User: The target is the TfoX N-terminal domain-containing protein from Asanoa: MVRDEGLATQVRELVAGDPGVDERRMFGSLIFMVDGNMACGVRDDGLLVRVGKEATEAALAEPHVTPFEMGGGRRPGGWVVVGPAGLASEAALRDWVGRGVAYARTLPAK
The starting nanobody, numbered sequentially, is: QLQLQESGPGLVKPSETLSLTCTVSGGPVGEIFYSWGWIRQPPGKGLEWIGHIFYLGYTKYNPSLENRVTISVDTSKNQFSLKLSSVTAADTAVYYCARGLVLRGRRDHRGQGTLVTVSS

Predicted starting complex, target first:
Amino acid sequence: MVRDEGLATQVRELVAGDPGVDERRMFGSLIFMVDGNMACGVRDDGLLVRVGKEATEAALAEPHVTPFEMGGGRRPGGWVVVGPAGLASEAALRDWVGRGVAYARTLPAK
Amino acid sequence: QLQLQESGPGLVKPSETLSLTCTVSGGPVGEIFYSWGWIRQPPGKGLEWIGHIFYLGYTKYNPSLENRVTISVDTSKNQFSLKLSSVTAADTAVYYCARGLVLRGRRDHRGQGTLVTVSS
């Protein structure tokens, strides 16, 4: 079933064919890197998405989107977590992954 | 069917601003999945990337040009534009507008190109 393929497999398929994409395990997550910059990450509780500081407030107003919190309760700007209900359709997942990848492409390559 | 068409003056004087517009038909310019960019080819040289604009207005420019380049979008006209300030003869080139695929990291459409000559 689709859930058995896992969220990581679905994200991997969306970004397939880009040699600049890489995967790293960090922060309890599987992070998808675009030219050395973090774009999004697969977590147990959904998808971590780098939307950028300017887009964070608007993204948090969307359904199923919560602030990203690090250890100690820190909330770095520019990141949100999209819960499973916000990823229920292929179109919704593609949209959130697209936002994170688009933002990462605006950053200097590392 | 998606089409991109460059427009603007073909002759620009040194020290002035080169200004081009790309008109897009067959698809909107505001979507997350596409970036909109400019590339150029100086005579006898290879293609040079100038920059892209993404949804919400995020931009990325070639570092060699970034101090002189502005790319912007007008969603009401379904157009995007290039301004390159303080031009010299080295900026003479064929200029192309292009669409990029955000998720694939490559371009899938390019306009026909327009020659811009920088000359007194």

Expert: Every structure and binding effect described here is a computational prediction, not a measurement.

User: What happens to binding in the nanobody's Y58L variant?

Expert: It likely goes up. In CDR2, Y58 rests against target Y103 and T106 and hydrogen-bonds to the backbone of target V51. Leucine loses the bond but keeps the packing, which suggests the bond is dispensable. This variant becomes the parent, the best design so far and the base for further swaps.

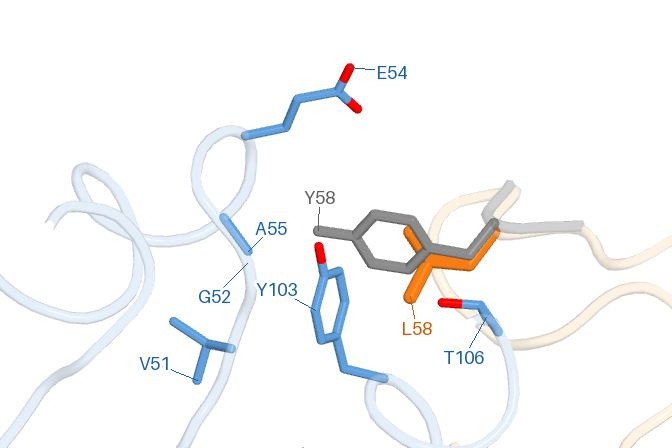
Y58L near target V51, Y103 and T106, with the old side chain gray, the new one orange and target residues blue. Here and below, any dashes link polar atoms that lie close in one sampled model; a bond that most other predictions lack is treated as absent in the text.

User: How does R104E change affinity for the target?

Expert: It is predicted to lower it sharply. In CDR3, R104 hydrogen-bonds to the target backbone at E13, L14 and A16. Glutamate's side chain cannot donate such bonds, which may be why no reliable complex emerges.

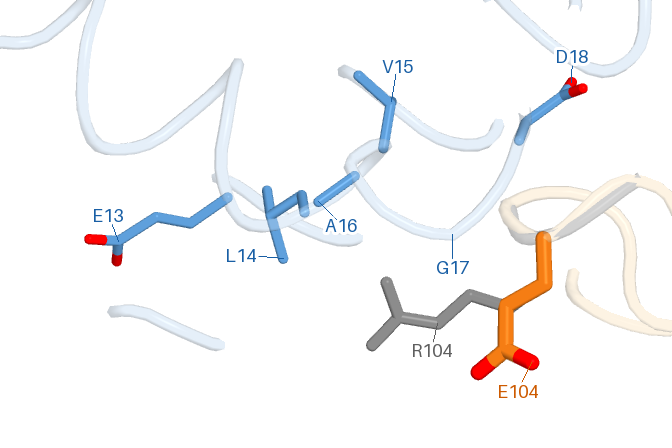
R104E beside target E13, L14 and A16.

User: Does V102S lose or gain affinity relative to the parent?

Expert: It loses much of its predicted affinity. V102, in CDR3, sits against target V101 and A102, and its backbone bonds to target R105. The variant cannot be placed with confidence; serine is probably too small and polar for this helical patch.

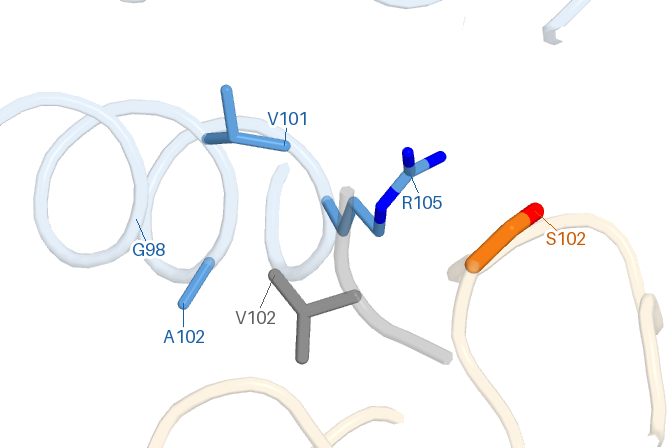
V102S overlaid on the parent's pose, with target V101, A102 and R105.

User: Does Y55R make this a weaker binder?

Expert: Yes, a much weaker one in the predictions. Y55 in CDR2 lies against target R99 and A102, whereas the arginine variant has no dependable pose. Trading an aromatic ring for a positive charge beside that target arginine plausibly causes repulsion.

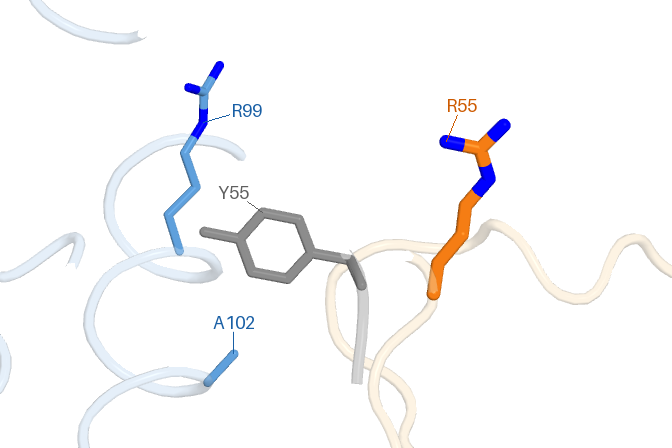
Y55R overlaid on the parent's pose, with target R99 and A102.

User: True or false: L103W and the parent bind about equally.

Expert: False; the variant is expected to bind far worse. L103 in CDR3 nestles among target R94, V97, G98 and V101. Tryptophan leaves the docking uncertain, perhaps because its double ring cannot fit there.

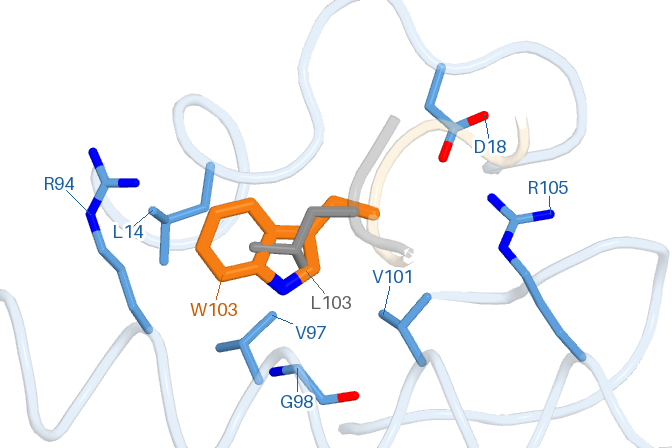
L103W among target R94, V97, G98 and V101.

User: Should I32V be considered a downgrade?

Expert: No, a large predicted upgrade. I32 in CDR1 touches target G98 and R99; valine keeps both and adds target D95. Being one carbon smaller may let it settle closer to the helix. The parent now carries Y58L and I32V.

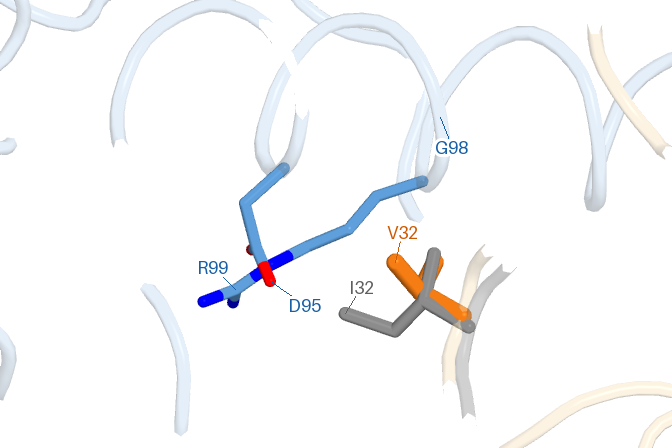
I32V beside target D95, G98 and R99.

User: What happens to binding with V32W?

Expert: Computed binding falls steeply. Tryptophan exchanges valine's contact with target R99 for R94 and hydrogen-bonds to target D95, while binder K60 gains a bond to the backbone of target R105. However, binder F33 loses its hold on target R94 and D95, suggesting that the bulky ring displaces its neighbor.

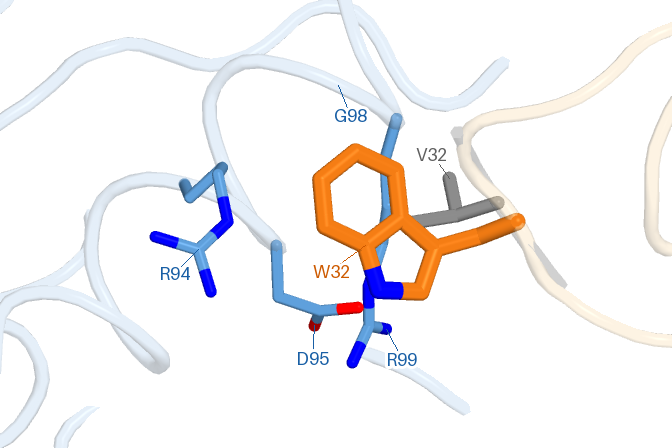
V32W with target R94, D95, G98 and R99.

User: How does F33P change affinity?

Expert: It is expected to lower it greatly. F33 in CDR1 leans on target R94 and D95, but the proline variant finds no convincing placement. Proline removes the ring and restricts the backbone, and either could be responsible.

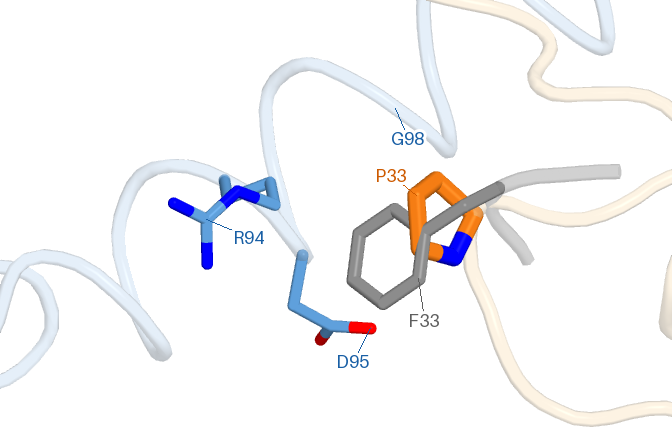
F33P near target R94, D95 and G98.

User: Does V102Y gain or lose affinity?

Expert: It loses heavily, by prediction. Valine's fit against target V101 and A102 gives way to an unresolved binding mode. Tyrosine is probably too large for a position so close to the helix.

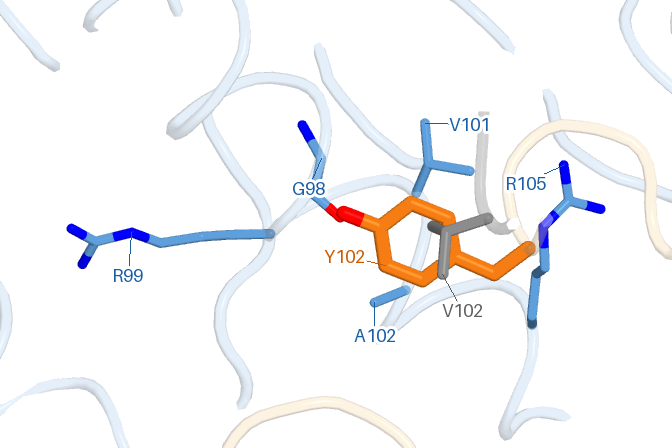
V102Y superimposed on the parent's pose, with target G98, V101, A102 and R105.

User: Does the F54E swap weaken the binder?

Expert: Yes, modelled binding is far weaker. F54 in CDR2 covers target A102, R105 and T106, and no trustworthy pose remains with glutamate. Although it could in principle pair with the arginine, this surface seems to prefer a broad nonpolar partner.

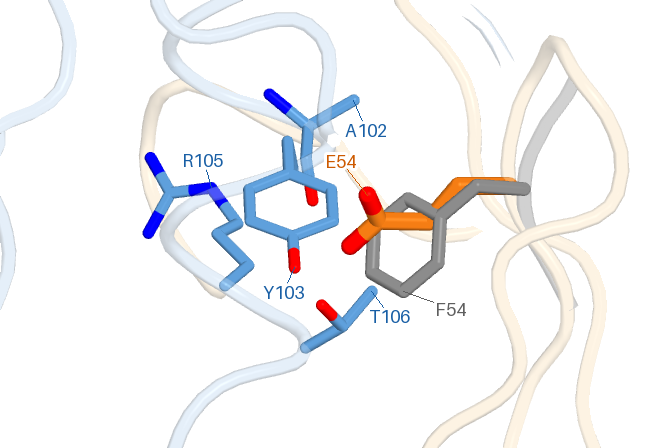
F54E superimposed on the parent's pose, with target A102, R105 and T106.

User: Claim: V102Q binds about as well as the parent. True or false?

Expert: False; it is predicted to bind much worse. Valine meets the nonpolar target residues V101 and A102, while the glutamine variant docks unreliably. Extra length and a polar amide may both count against it.

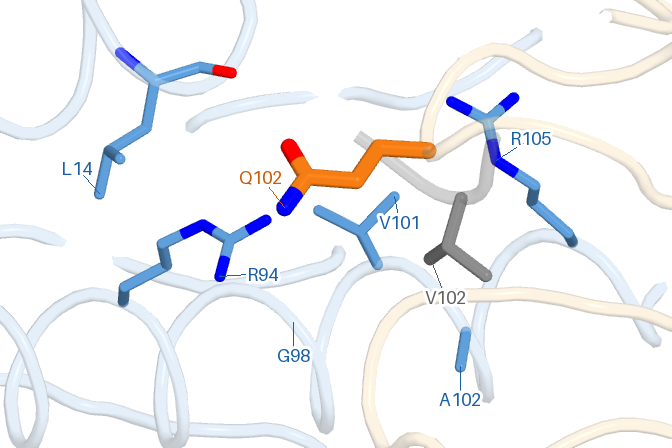
V102Q laid onto the parent's pose, with target V101, A102 and R105.

User: Is R104L a downgrade from the parent?

Expert: Yes, a large computed downgrade. Arginine's bonds to the backbone of target E13 and A16 disappear, and leucine merely touches target G17. Together with the glutamate trial, this points to a need for a long hydrogen-bond donor.

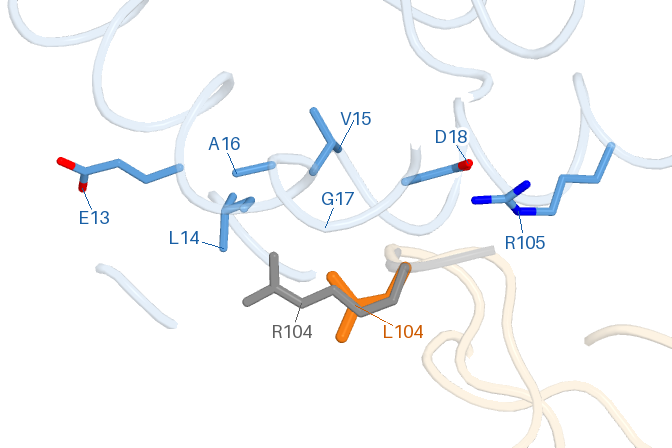
R104L beside target E13, A16 and G17.

User: What happens to binding in the G105H variant?

Expert: It drops a long way in the predictions. G105 in CDR3 only grazes target D18 and R105. Histidine contacts and hydrogen-bonds to that arginine, but binder R104 loses its bond to target E13. The added side chain may pull the loop out of position.

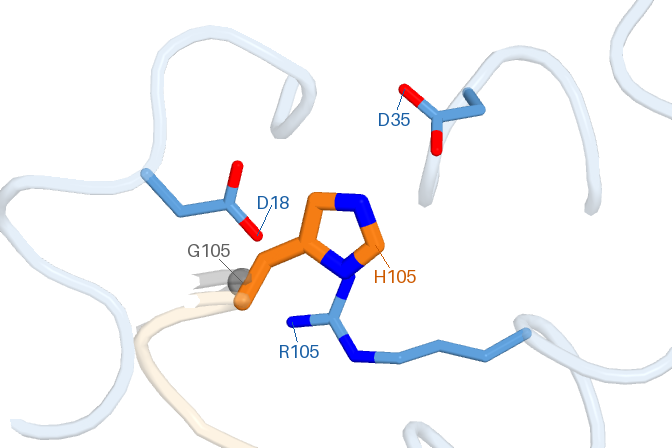
G105H with target D18, D35 and R105.

User: How does V102L affect affinity?

Expert: It probably lowers it severely, as modelled. Valine's packing against target V101 and A102 is replaced by no credible arrangement. Since leucine is also nonpolar, valine's compact, beta-branched shape appears to matter.

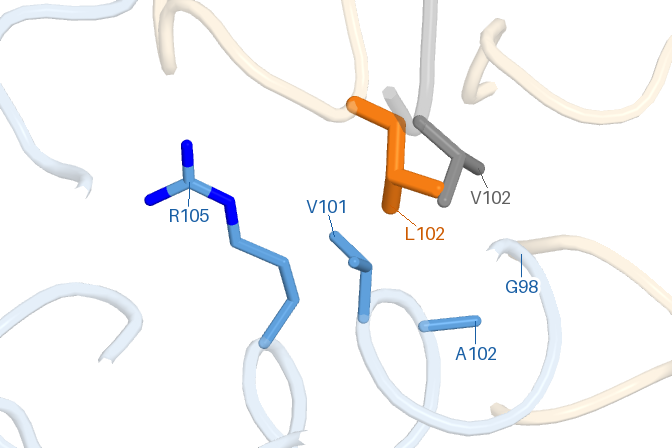
V102L near target G98, V101, A102 and R105.

User: Does F33G lose or gain affinity against the parent?

Expert: It is expected to lose a great deal. The ring's contacts with target R94 and D95 vanish, and glycine makes no lasting replacement. Binder V32 leaves target G98 and R99. Binder Y55 leaves target A102 and bonds to the target backbone at D95 and R99, while binder L56 picks up target R99. The interface seems to slip without a side chain here.

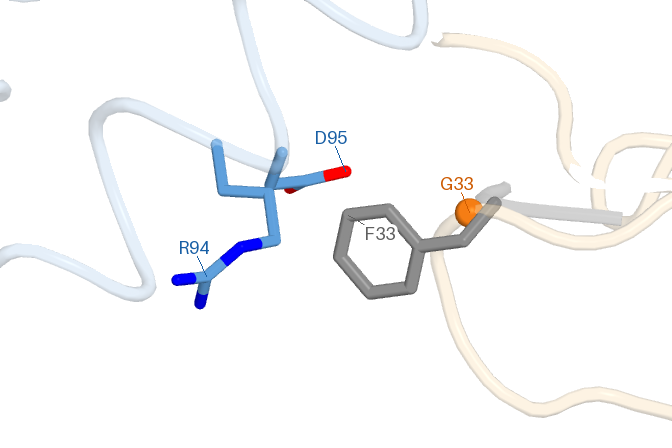
F33G beside target R94 and D95.

User: Does L58V make a weaker binder?

Expert: Yes, far weaker by prediction. Leucine reaches target Y103 and T106, but with valine the complex is poorly defined. The shorter side chain may fail to span the gap.

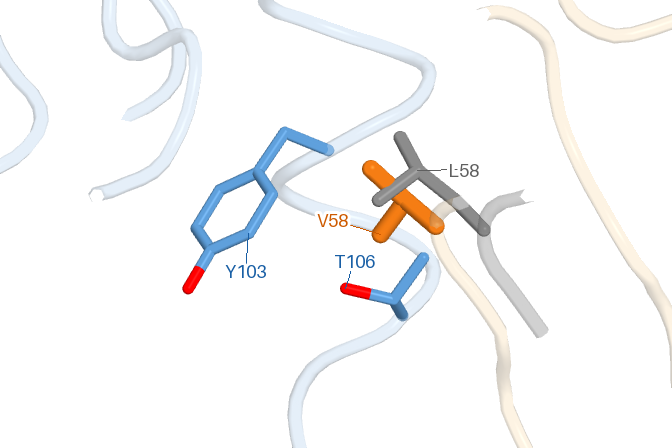
L58V beside target Y103 and T106.

User: True or false: F33L and the parent bind about equally.

Expert: False; the variant is computed to bind better. Phenylalanine touches target R94 and D95, whereas leucine keeps only R94, so the contacts do not explain the gain. F33L joins Y58L and I32V in the parent.

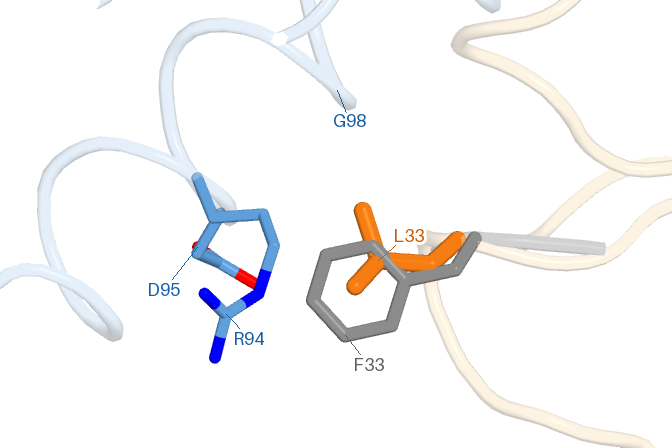
F33L with target R94, D95 and G98.

User: Should G105I count as a downgrade?

Expert: Yes, a major predicted downgrade. Where glycine brushes target D18 and R105, isoleucine presses on D18, and binder R104 loses its bonds to both target E13 and A16. As with histidine, bulk here apparently unseats the neighboring arginine.

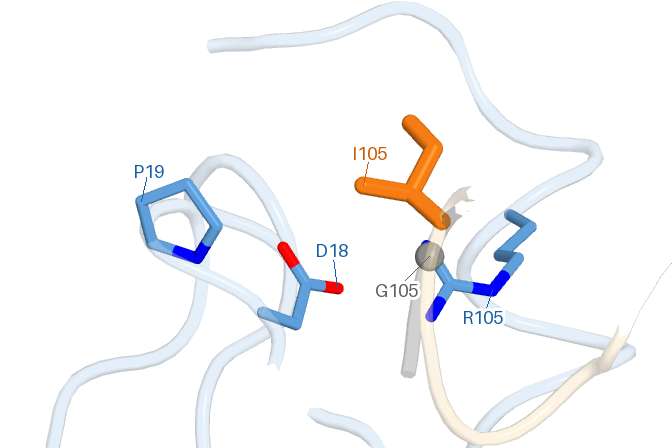
G105I near target D18, P19 and R105.

User: Which design ranks highest overall?

Expert: The one carrying I32V, F33L and Y58L, which has a confidently modelled interface and is predicted to bind far better than the start: QLQLQESGPGLVKPSETLSLTCTVSGGPVGEVLYSWGWIRQPPGKGLEWIGHIFYLGLTKYNPSLENRVTISVDTSKNQFSLKLSSVTAADTAVYYCARGLVLRGRRDHRGQGTLVTVSS

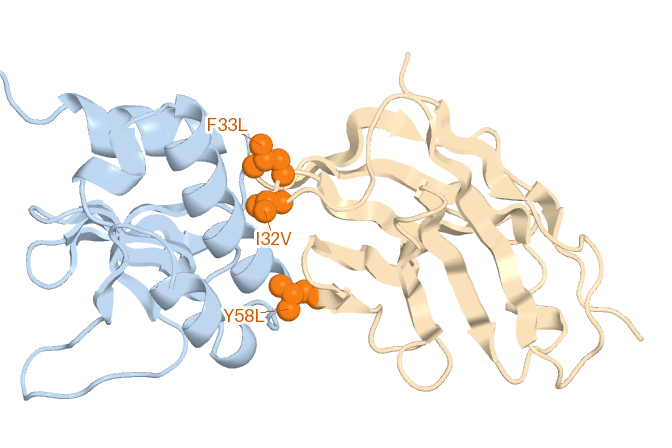
The whole final complex, with the target pale blue, the binder pale orange and the I32V, F33L and Y58L side chains as orange spheres.

User: What does this target want from a binder?

Expert: The predictions favor closely sized, mostly nonpolar side chains along the target's helical surface from R94 to T106. In the binder's CDR3, that means valine at 102 and leucine at 103; in CDR1, valine at 32 and leucine at 33. CDR2 does best with aromatic rings at 54 and 55 and leucine at 58, although that leucine is not a steady contact in the final model.

Hydrogen bonds to the target backbone flank this patch. Binder R104 reaches target E13 and A16, apparently helped by the glycine at binder position 105. Binder K60, which no trial varies, reaches target L107.

The predictions disfavor charge at binder positions 54 and 55, extra bulk at 32, 103 and 105, glycine or proline at 33, and shortening 58 to valine. Every tested replacement of binder V102 or R104 also fares badly, and a new hydrogen bond does not appear to repay dislodging a neighbor.